# Antibody Fv designs against the putative HNH nuclease YajD

The target was the putative HNH nuclease YajD from Bacillota, possibly a single domain of it.

Target sequence: MNLYKTPKWIRKRIVILKRDEYMCRECKRYGKTTAATTVHHVIPVEKDLKLAFVNNNLLSLCASCHDAMHDRITNELTALGSLWVTRLGLSPHLEK

Starting Fv, numbered sequentially along each chain (H: heavy, L: light; target residues carry no prefix): VH: EVKLLESGGGLVKPGGSLKLSCTASGITKKNDEMSWVRQIPEKRLEWVASILTKDRYVYPDSVAGRFTISRDNVRNILYLQMSSLRSEDTALYYCARSPNLSYWGQGTLVTVSS VL: DIVMTQAAFSNPVTLGTSASISCRSTKSLSWGFENVQLYWYLQKPGQSPQLLIYQLSNRYSGVPNRFSSSGSGTDFTLRISRVEAEDVGVYYCAQDLRVPLTFGGGTKLEIK

In silico complex, binder last:
């Protein structure tokens, strides 16, 4: 089943876009106003499915910022993607 | 445990330049944001630079164009190149691990005076 | 820029009693109510700042549970129950919602 085509996701995406005032939160952090086009999973769905619908794990982004969060070949978070994990408290400081 | 140590502070005349260093030890990290924060003695803290990635830096207007943050990832050294120094840049300069500023060094004093 | 405001001094407290330190911001530090980018730091005499609380209410590793933080929108409070002599210092609030990162002016905790 494709999560992104479910009615639950379509509704959640709208809730998150409205929460974020339809603005890219990465751009807004640095003083730019850019329309959001995507709701990004800060912790990827394949890493933790239980966070797929958690509001604190969901972030409205424009296309260019969203592309910057993942390596398109490996599908792993980039440095910028990983910073959002820390900013939202999704990675306890329990690293080695 | 993370340990941060600043160096390179000193006395410099207005208009002069100074390069601060911050060595980091005791941590294996892949994507740590690092920052410089300064403190006028017994007064407010002011953020002055962050490096997010190899090519992504941010500065407040107060130092933009005069300060340059950089990092040597092989040697784990953070730098702050300061130029066109003014008396209001006099402060104790800390390096810190961002985004939470969870680790701070002891600071290095920069004095800008005629 | 988001301005963070604190009183310079707390009311002096007796050891073993509670203290409260207030902080206000000129803009809401939450985006949609789920995450609040409010931080507290303690600078003990002669030391560099140390992180106490991150993201409104989370105690950093090693911080005693007698420290707590609460608030909403633009008004925040750090509470210290059973104040100890080692708690003396200057407490700074800060925001990391938007660049530039900004700090309050600090509130000095005094013991009677």
């Amino acid at each position: 089943m494709n999560l992104y085509k479910t009615p639950k996701w379509i509704r959640k995406r709208i809730v998150i876009l409205k929460r974020d005032e339809y603005m890219c939160r990465e751009c807004k952090r640095y003083g730019k106003t850019t329309a959001a086009t995507t709701v990004h999973h800060v912790i990827p769905v394949e890493k933790d499915l239980k966070l797929a619908f958690v509001n604190n794990n969901l972030l409205s982004l424009c296309a260019s910022c969203h592309d910057a969060m993942h390596d398109r070949i490996t599908n792993e978070l980039t440095a910028l993607g990983s910073l959002w994990v820390t900013r939202l408290g999704l990675s306890p400081h329990l690293e080695k | 445990e993370v340990k941060l140590l600043e160096s390179g502070g000193g006395l410099v005349k207005p208009g002069g330049s100074l390069k601060l260093s911050c060595t980091a030890s005791g941590i294996t990290k892949k994507n740590d944001e690092m920052s410089w924060v300064r403190q006028i003695p017994e007064k407010r803290l002011e953020w002055v630079a962050s490096i997010l990635t190899k090519d992504r830096y941010v500065y407040p207007d107060s130092v933009a164009g005069r300060f340059t943050i950089s990092r040597d990832n092989v040697r784990n050294i953070l730098y702050l190149q300061m130029s066109s120094l003014r008396s209001e840049d006099t402060a104790l300069y800390y390096c810190a691990r961002s985004p939470n500023l969870s680790y701070w060094g002891q600071g290095t004093l920069v004095t800008v005076s005629s | 820029d988001i301005v963070m405001t604190q009183a310079a001094f707390s009311n002096p407290v007796t050891l073993g009693t509670s203290a409260s330190i207030s902080c206000r911001s000129t803009k809401s530090l939450s985006w949609g109510f789920e995450n609040v980018q409010l931080y507290w730091y303690l600078q003990k005499p002669g030391q560099s700042p140390q992180l106490l609380i991150y993201q409104l209410s989370n105690r950093y590793s090693g911080v005693p549970n007698r420290f707590s933080s609460s608030g909403s929108g633009t008004d925040f409070t750090l509470r210290i129950s059973r104040v100890e002599a080692e708690d003396v210092g200057v407490y700074y609030c800060a925001q990391d919602l938007r660049v530039p990162l900004t700090f309050g002016g600090g509130t000095k905790l005094e013991i009677k």

All structures and binding outcomes here were computed, not measured.

## The CDR loops around R87 and Y30

Given L:N35K in CDR-L1, the first design was predicted to bind less well than the starting Fv, which remained the reference (the best design so far). The asparagine had packed against L88, whereas the lysine lay against G89 and made a backbone hydrogen bond with R87. The pose shifted, bringing L:E34 into a salt bridge with R87 but separating H:L52 from L83 and H:T53 from L80. Those losses may have outweighed the gains.

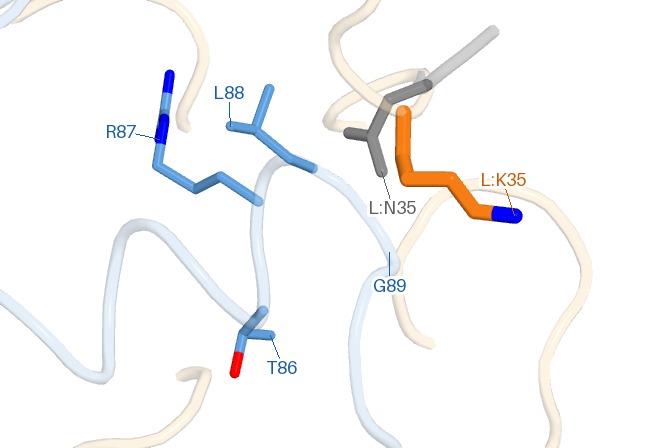
L:N35K near T86, R87, L88 and G89, with the old binder laid onto the new pose, the old side chain gray, the new one orange and target residues blue. The close-ups each come from a single predicted structure, whose polar contacts are dashed; some don't hold up in repeat predictions, and the text doesn't count them.

Design 2 combined H:R56I and L:R98W, and its modelled affinity fell far below the reference's. H:R56 in CDR-H2 had formed a salt bridge with E26 and rested on Y30, while L:R98 in CDR-L3 sat near the like charge of K28. Isoleucine cannot keep that bridge, and tryptophan brings a bulky ring. No reliable pose emerged, however, so neither substitution could be singled out.

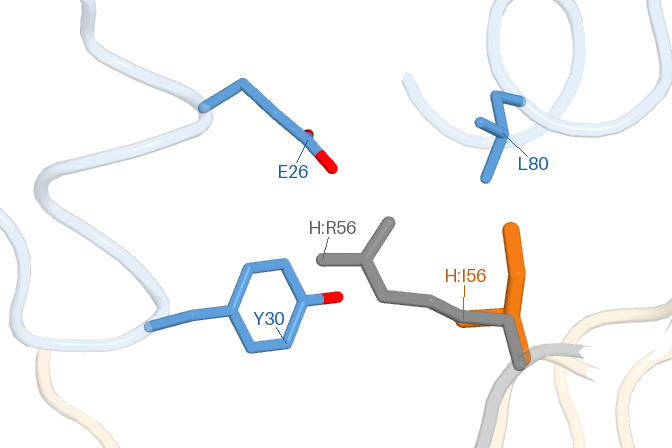
H:R56I near E26, Y30 and L80, with the variant laid onto the earlier design's pose.

With H:P99L and L:L97D, design 3 was expected to bind about as before and was not adopted. The CDR-H3 proline had packed against T86 and R87, but leucine only grazed R87. The aspartate in CDR-L3 stayed as distant from R25 and R29 as the leucine it replaced, forming no salt bridge. L:V99 gained packing against R29, possibly offsetting the loss.

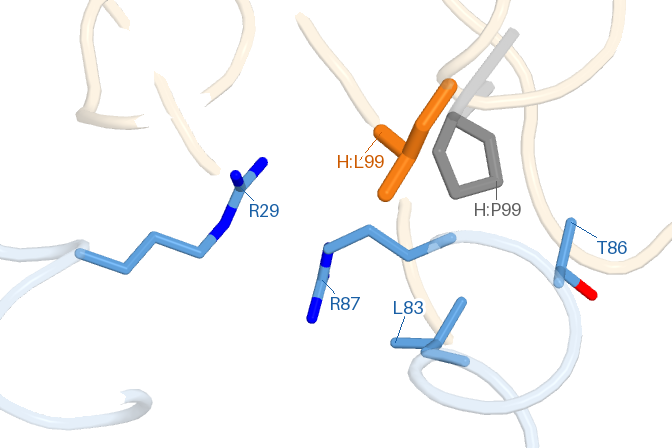
H:P99L, shown with R29, L83, T86 and R87.

Given H:M34I in CDR-H1, predicted binding was essentially unaltered, and the reference stood. Neither side chain kept steady contact with the target, which fitted a conservative exchange away from the binding surface.

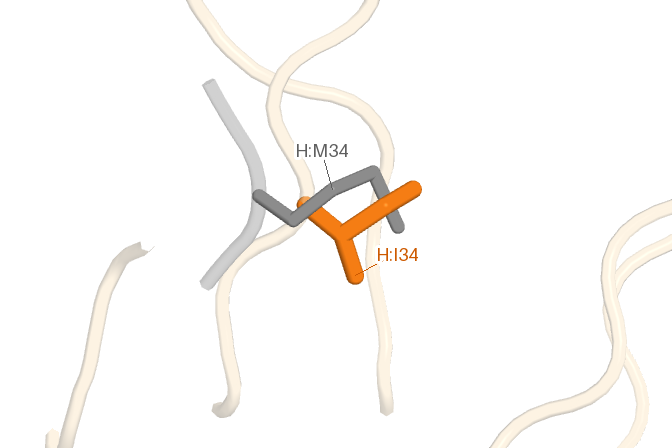
H:M34I, with no target residue close enough to be drawn.

## The heavy chain along the A79–R87 helix

Design 5 introduced H:N100F in CDR-H3, which raised the modelled affinity and made it the new reference. Asparagine had hardly reached T86, whereas phenylalanine packed against it. A broad ring covering the threonine's methyl group plausibly supplied the gain, even though H:R56 lost its packing against Y30.

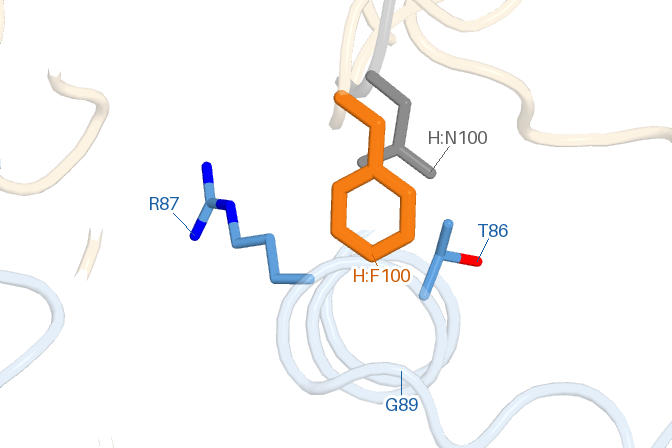
H:N100F beside T86, R87 and G89.

With H:E33M in CDR-H1, design 6 was expected to bind less readily and was set aside. In this reference the glutamate only brushed L83 and R87, and methionine packed against A79 and L83, a reasonable nonpolar match. But the pose moved. L:E34 gained salt bridges to R25 and R87, while H:R56 lost its bridge to E26, and hydrogen bonds from L:Q55 to R87 and L:D96 to R29 disappeared. The cost seemed to lie in this rearrangement.

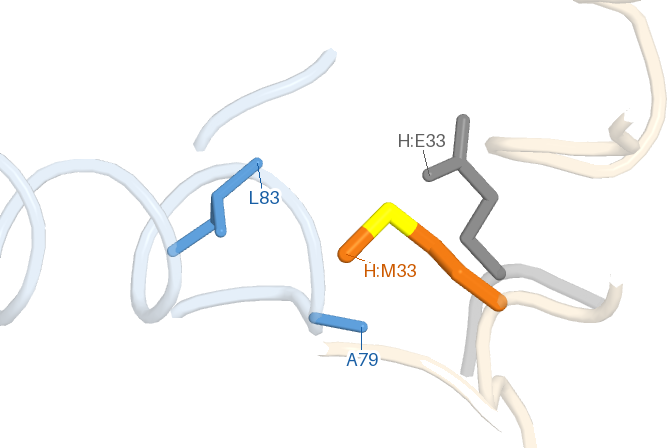
H:E33M near A79 and L83, with the old binder laid onto the new pose.

Given H:P99T and H:F100L together, predicted binding was greatly diminished, and design 5 remained the reference. Proline had packed against L83 and T86, and phenylalanine against T86, but both replacements merely skimmed T86. H:R56 also left L80, and L:Q55 lost its hydrogen bond to the R87 backbone. CDR-H3 apparently fitted the helix poorly without its rings, although their contributions could not be separated.

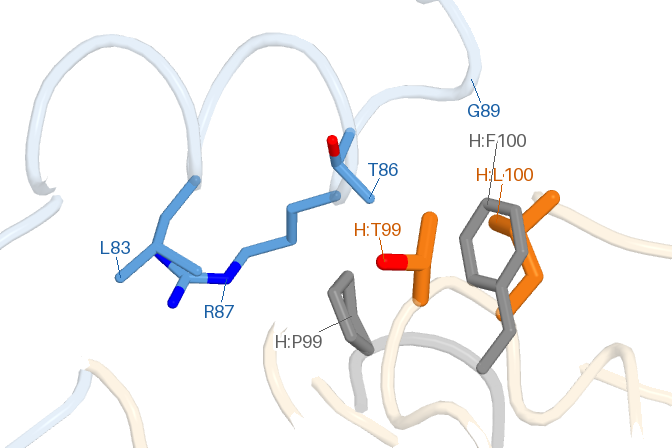
H:P99T and H:F100L, shown with L83, T86, R87 and G89.

## CDR-L1 and the flanking CDR-H2 and CDR-L3 loops

Design 8 carried L:Q37E in CDR-L1, which lowered the modelled affinity sharply and was discarded. The glutamine had only lightly touched R87 in the reference, and glutamate made no steady contact at all, despite the opposite charge. H:T53 gained packing against A79 as L:R98 moved off K28. In the starting Fv this glutamine had hydrogen-bonded to the R87 backbone, so losing an amide donor may have mattered, but the contacts did not explain so large a drop.

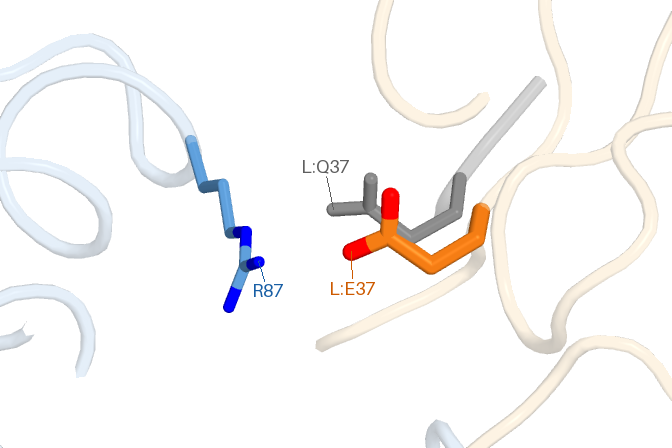
L:Q37E near R87.

With L:N35D, design 9 was expected to bind far less readily, leaving the reference in place. Asparagine's packing against L88 gave way to glancing contacts with N56 and L88, and the pose shifted. The two side chains are similar in size, so the likely problem was an unpaired negative charge beside a nonpolar leucine.

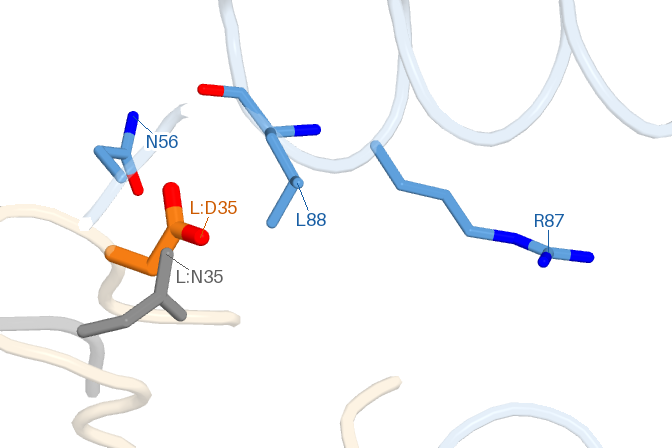
L:N35D among N56, R87 and L88.

Given H:T53S and L:G32F, predicted binding was diminished, and the pair was dropped. In CDR-H2, a marginal contact with A79 became an equally marginal one with L80. In CDR-L1, phenylalanine packed against R19, which glycine had scarcely touched, and the pose changed. The added ring did not bring a net gain, and either the lost glycine flexibility or the lost threonine methyl could have contributed.

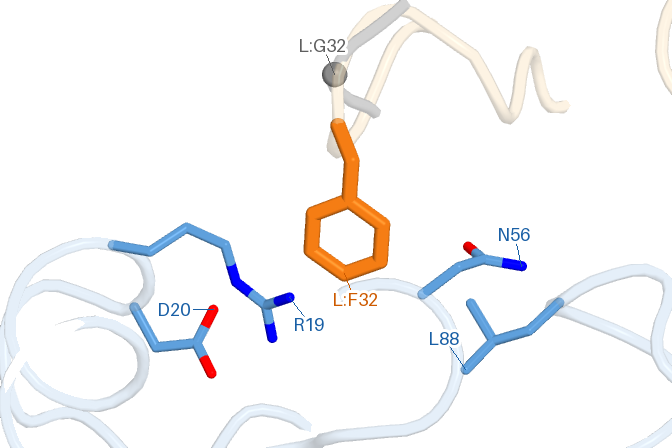
L:G32F near R19, D20, N56 and L88, with the old binder laid onto the new pose.

Design 11 paired L:E34D with L:V99Q, and its modelled affinity fell steeply, so neither was kept. L:E34 had no stable partner in this reference, and the shorter aspartate only grazed N56. Like valine, the CDR-L3 glutamine kept the backbone hydrogen bond with R29 and the packing against Y30. Elsewhere, L:R98 moved from K28 to R29 and H:R56 left L80. These modest changes did not account for the size of the loss.

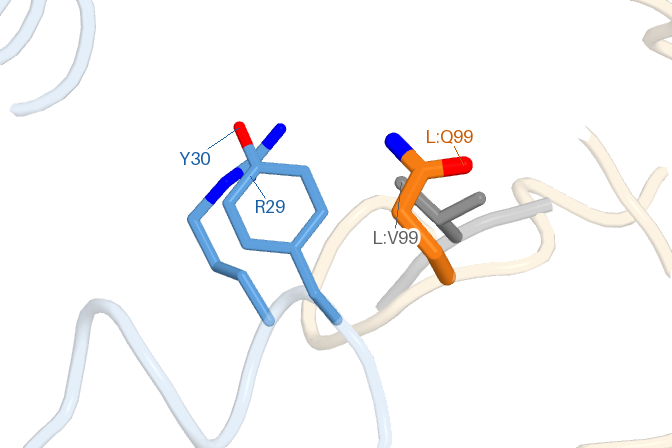
L:V99Q beside R29 and Y30.

With H:T53W, design 12 was expected to bind much less readily and was not retained. Tryptophan packed against A79 and L80, where threonine had just brushed A79. However, nearby H:R56 lost both its salt bridge with E26 and its packing against L80. The large indole probably made its own contacts at the arginine's expense.

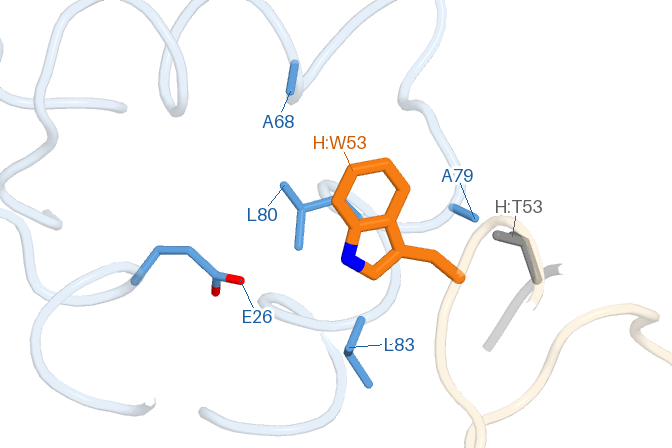
H:T53W, shown with E26, A68, A79, L80 and L83.

Given L:W31E and L:N35K in CDR-L1, predicted binding improved, and design 13 became the reference. The tryptophan had packed against R19, R25, L59, W84 and L88 and hydrogen-bonded to D20. Glutamate traded all that for a salt bridge with K28, while the lysine packed against G89 as well as L88.

The pose shifted, and the heavy chain found new partners: H:N31 hydrogen-bonded to the A79 backbone, H:R56 to the S64 backbone, and H:T53 packed against T78. The salt bridges from H:R56 to E26 and L:D96 to R29 were lost. An acidic residue suited the basic R25–R29 stretch, and removing the indole may have let the Fv settle differently. L:N35K alone had fared worse in the starting Fv, but L:W31E was never tried alone, so the gain belonged to the pair.

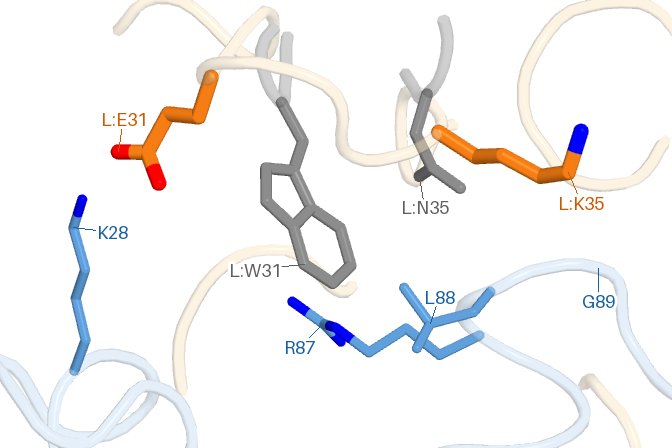
L:W31E and L:N35K near K28, R87, L88 and G89, with the old binder laid onto the new pose.

## Contacts with L80, L83, R87 and K28

Design 14 revisited H:E33M, which raised the modelled affinity and gave a new reference. Glutamate had sat loosely by A79 and L83, and methionine packed against L83. H:R56 lost its packing against L80, and L:Y54 against L94, but the pose held. The contrast with design 6 suggested that this nonpolar contact paid off when the Fv could make it without repositioning.

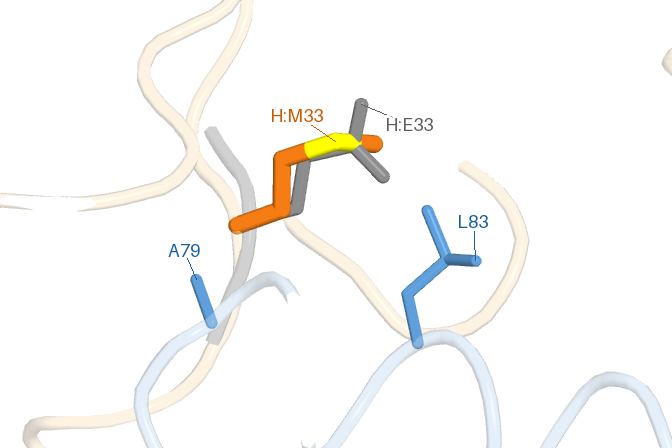
H:E33M beside A79 and L83.

With H:P99V, design 15 was expected to bind about as readily as the reference, which was kept. Proline had packed against T86 and L94, and valine met L83 instead. L:K35 moved from L88 to R87, gaining a backbone hydrogen bond, while L:Q37 and L:Q55 lost theirs to R87. The exchanges appeared to balance.

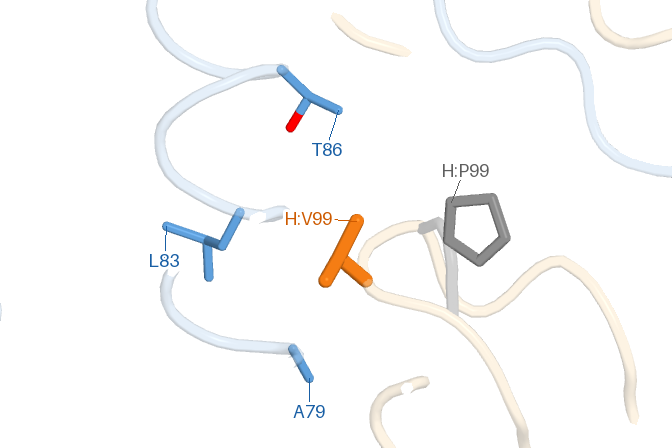
H:P99V near A79, L83 and T86, with the old binder laid onto the new pose.

Given H:P99D and L:K35N, predicted binding was diminished, and design 14 stayed the reference. Aspartate gave up the proline's packing against T86 and L94 and found no steady partner. The restored asparagine hydrogen-bonded to the T86 and R87 backbone in place of the lysine's packing against L88 and G89. As the pose shifted, H:L52 moved to Y30 and lost its hold on A79 and L80. A charge at a largely nonpolar site was a plausible cause, though the pair left that unresolved.

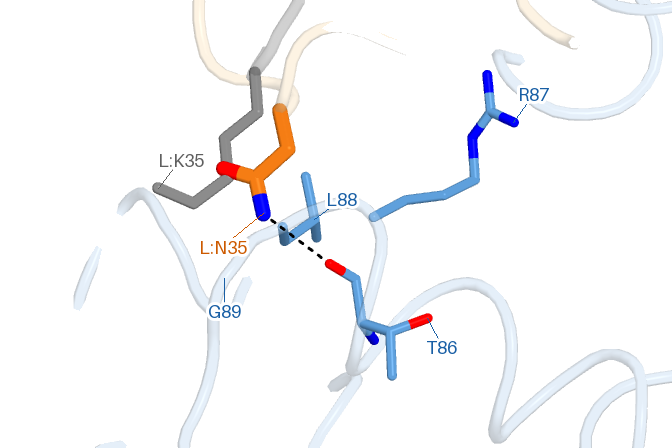
L:K35N, shown with T86, R87, L88 and G89.

Design 17 tried H:L52N in CDR-H2, which lowered the modelled affinity and was not kept. Leucine had packed against L80 and made backbone hydrogen bonds with A79 and L80. Asparagine scarcely touched either, and L:V99 lost its packing against R29. The nonpolar side chain had probably held the loop where those backbone bonds could form.

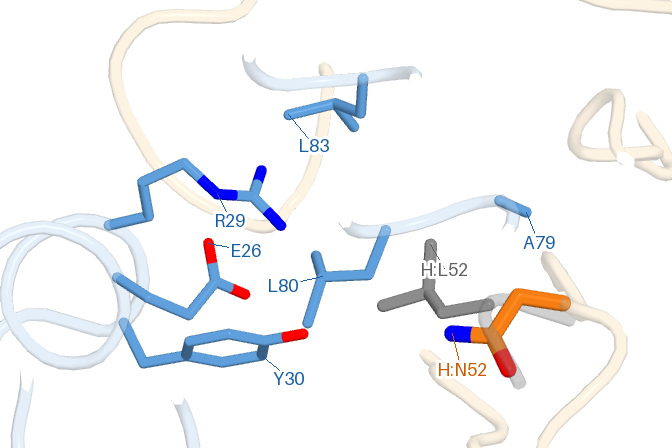
H:L52N, shown with E26, R29, Y30, A79, L80 and L83.

With L:Q37R and L:R98D, design 18 was expected to bind far less readily and was discarded. L:Q37 had packed against R87 and hydrogen-bonded to its backbone. L:R98 had packed against K28 and R29 and hydrogen-bonded to the K28 backbone, despite the like charge. No dependable pose was obtained. Arginine might have repelled R87, or aspartate been too short to keep the packing, but neither idea could be checked.

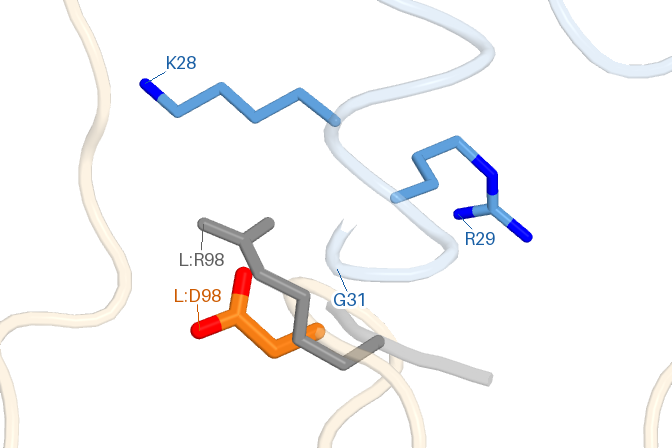
L:R98D near K28, R29 and G31.

## The resulting interface

The best overall was design 14, carrying H:E33M, H:N100F, L:W31E and L:N35K. It had a confidently modelled interface and was predicted to bind far better than the starting Fv.

Final sequence: VH: EVKLLESGGGLVKPGGSLKLSCTASGITKKNDMMSWVRQIPEKRLEWVASILTKDRYVYPDSVAGRFTISRDNVRNILYLQMSSLRSEDTALYYCARSPFLSYWGQGTLVTVSS VL: DIVMTQAAFSNPVTLGTSASISCRSTKSLSEGFEKVQLYWYLQKPGQSPQLLIYQLSNRYSGVPNRFSSSGSGTDFTLRISRVEAEDVGVYYCAQDLRVPLTFGGGTKLEIK

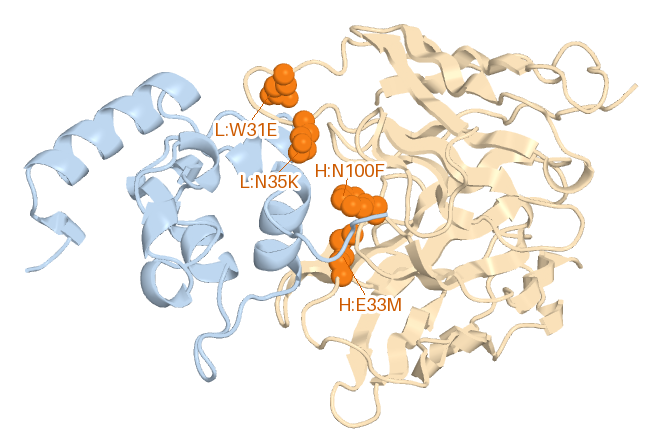
The whole final complex, with the target pale blue, the binder pale orange and side chains that differ from the start as orange spheres.

The predictions favored nonpolar heavy-chain contacts along the A79–R87 helix: leucine at H:52 against L80, phenylalanine at H:100 against T86 and L94, and, in the later pose, methionine at H:33 against L83. H:99 accepted proline or valine. H:T53 and H:R56 extended the interface toward T78, A68 and S64.

On the light chain, the favored design set L:E31 and L:E34 against the basic R25, K28 and R87. Lysine at L:35 lay against L88 and G89, and was favorable only in the company of L:E31. L:Q37 and L:Q55 supplied neutral hydrogen bonds to the T86–R87 backbone, while L:R98 and L:V99 held K28 to Y30.

The predictions argued against acidic residues at L:35 or L:37, tryptophan at H:53, asparagine at H:52, and replacing both CDR-H3 rings at once. Both designs that replaced L:R98 lost a reliable pose, though each had a second substitution. Overall, they favored substitutions that suited the whole pose, since added local packing often came with losses elsewhere.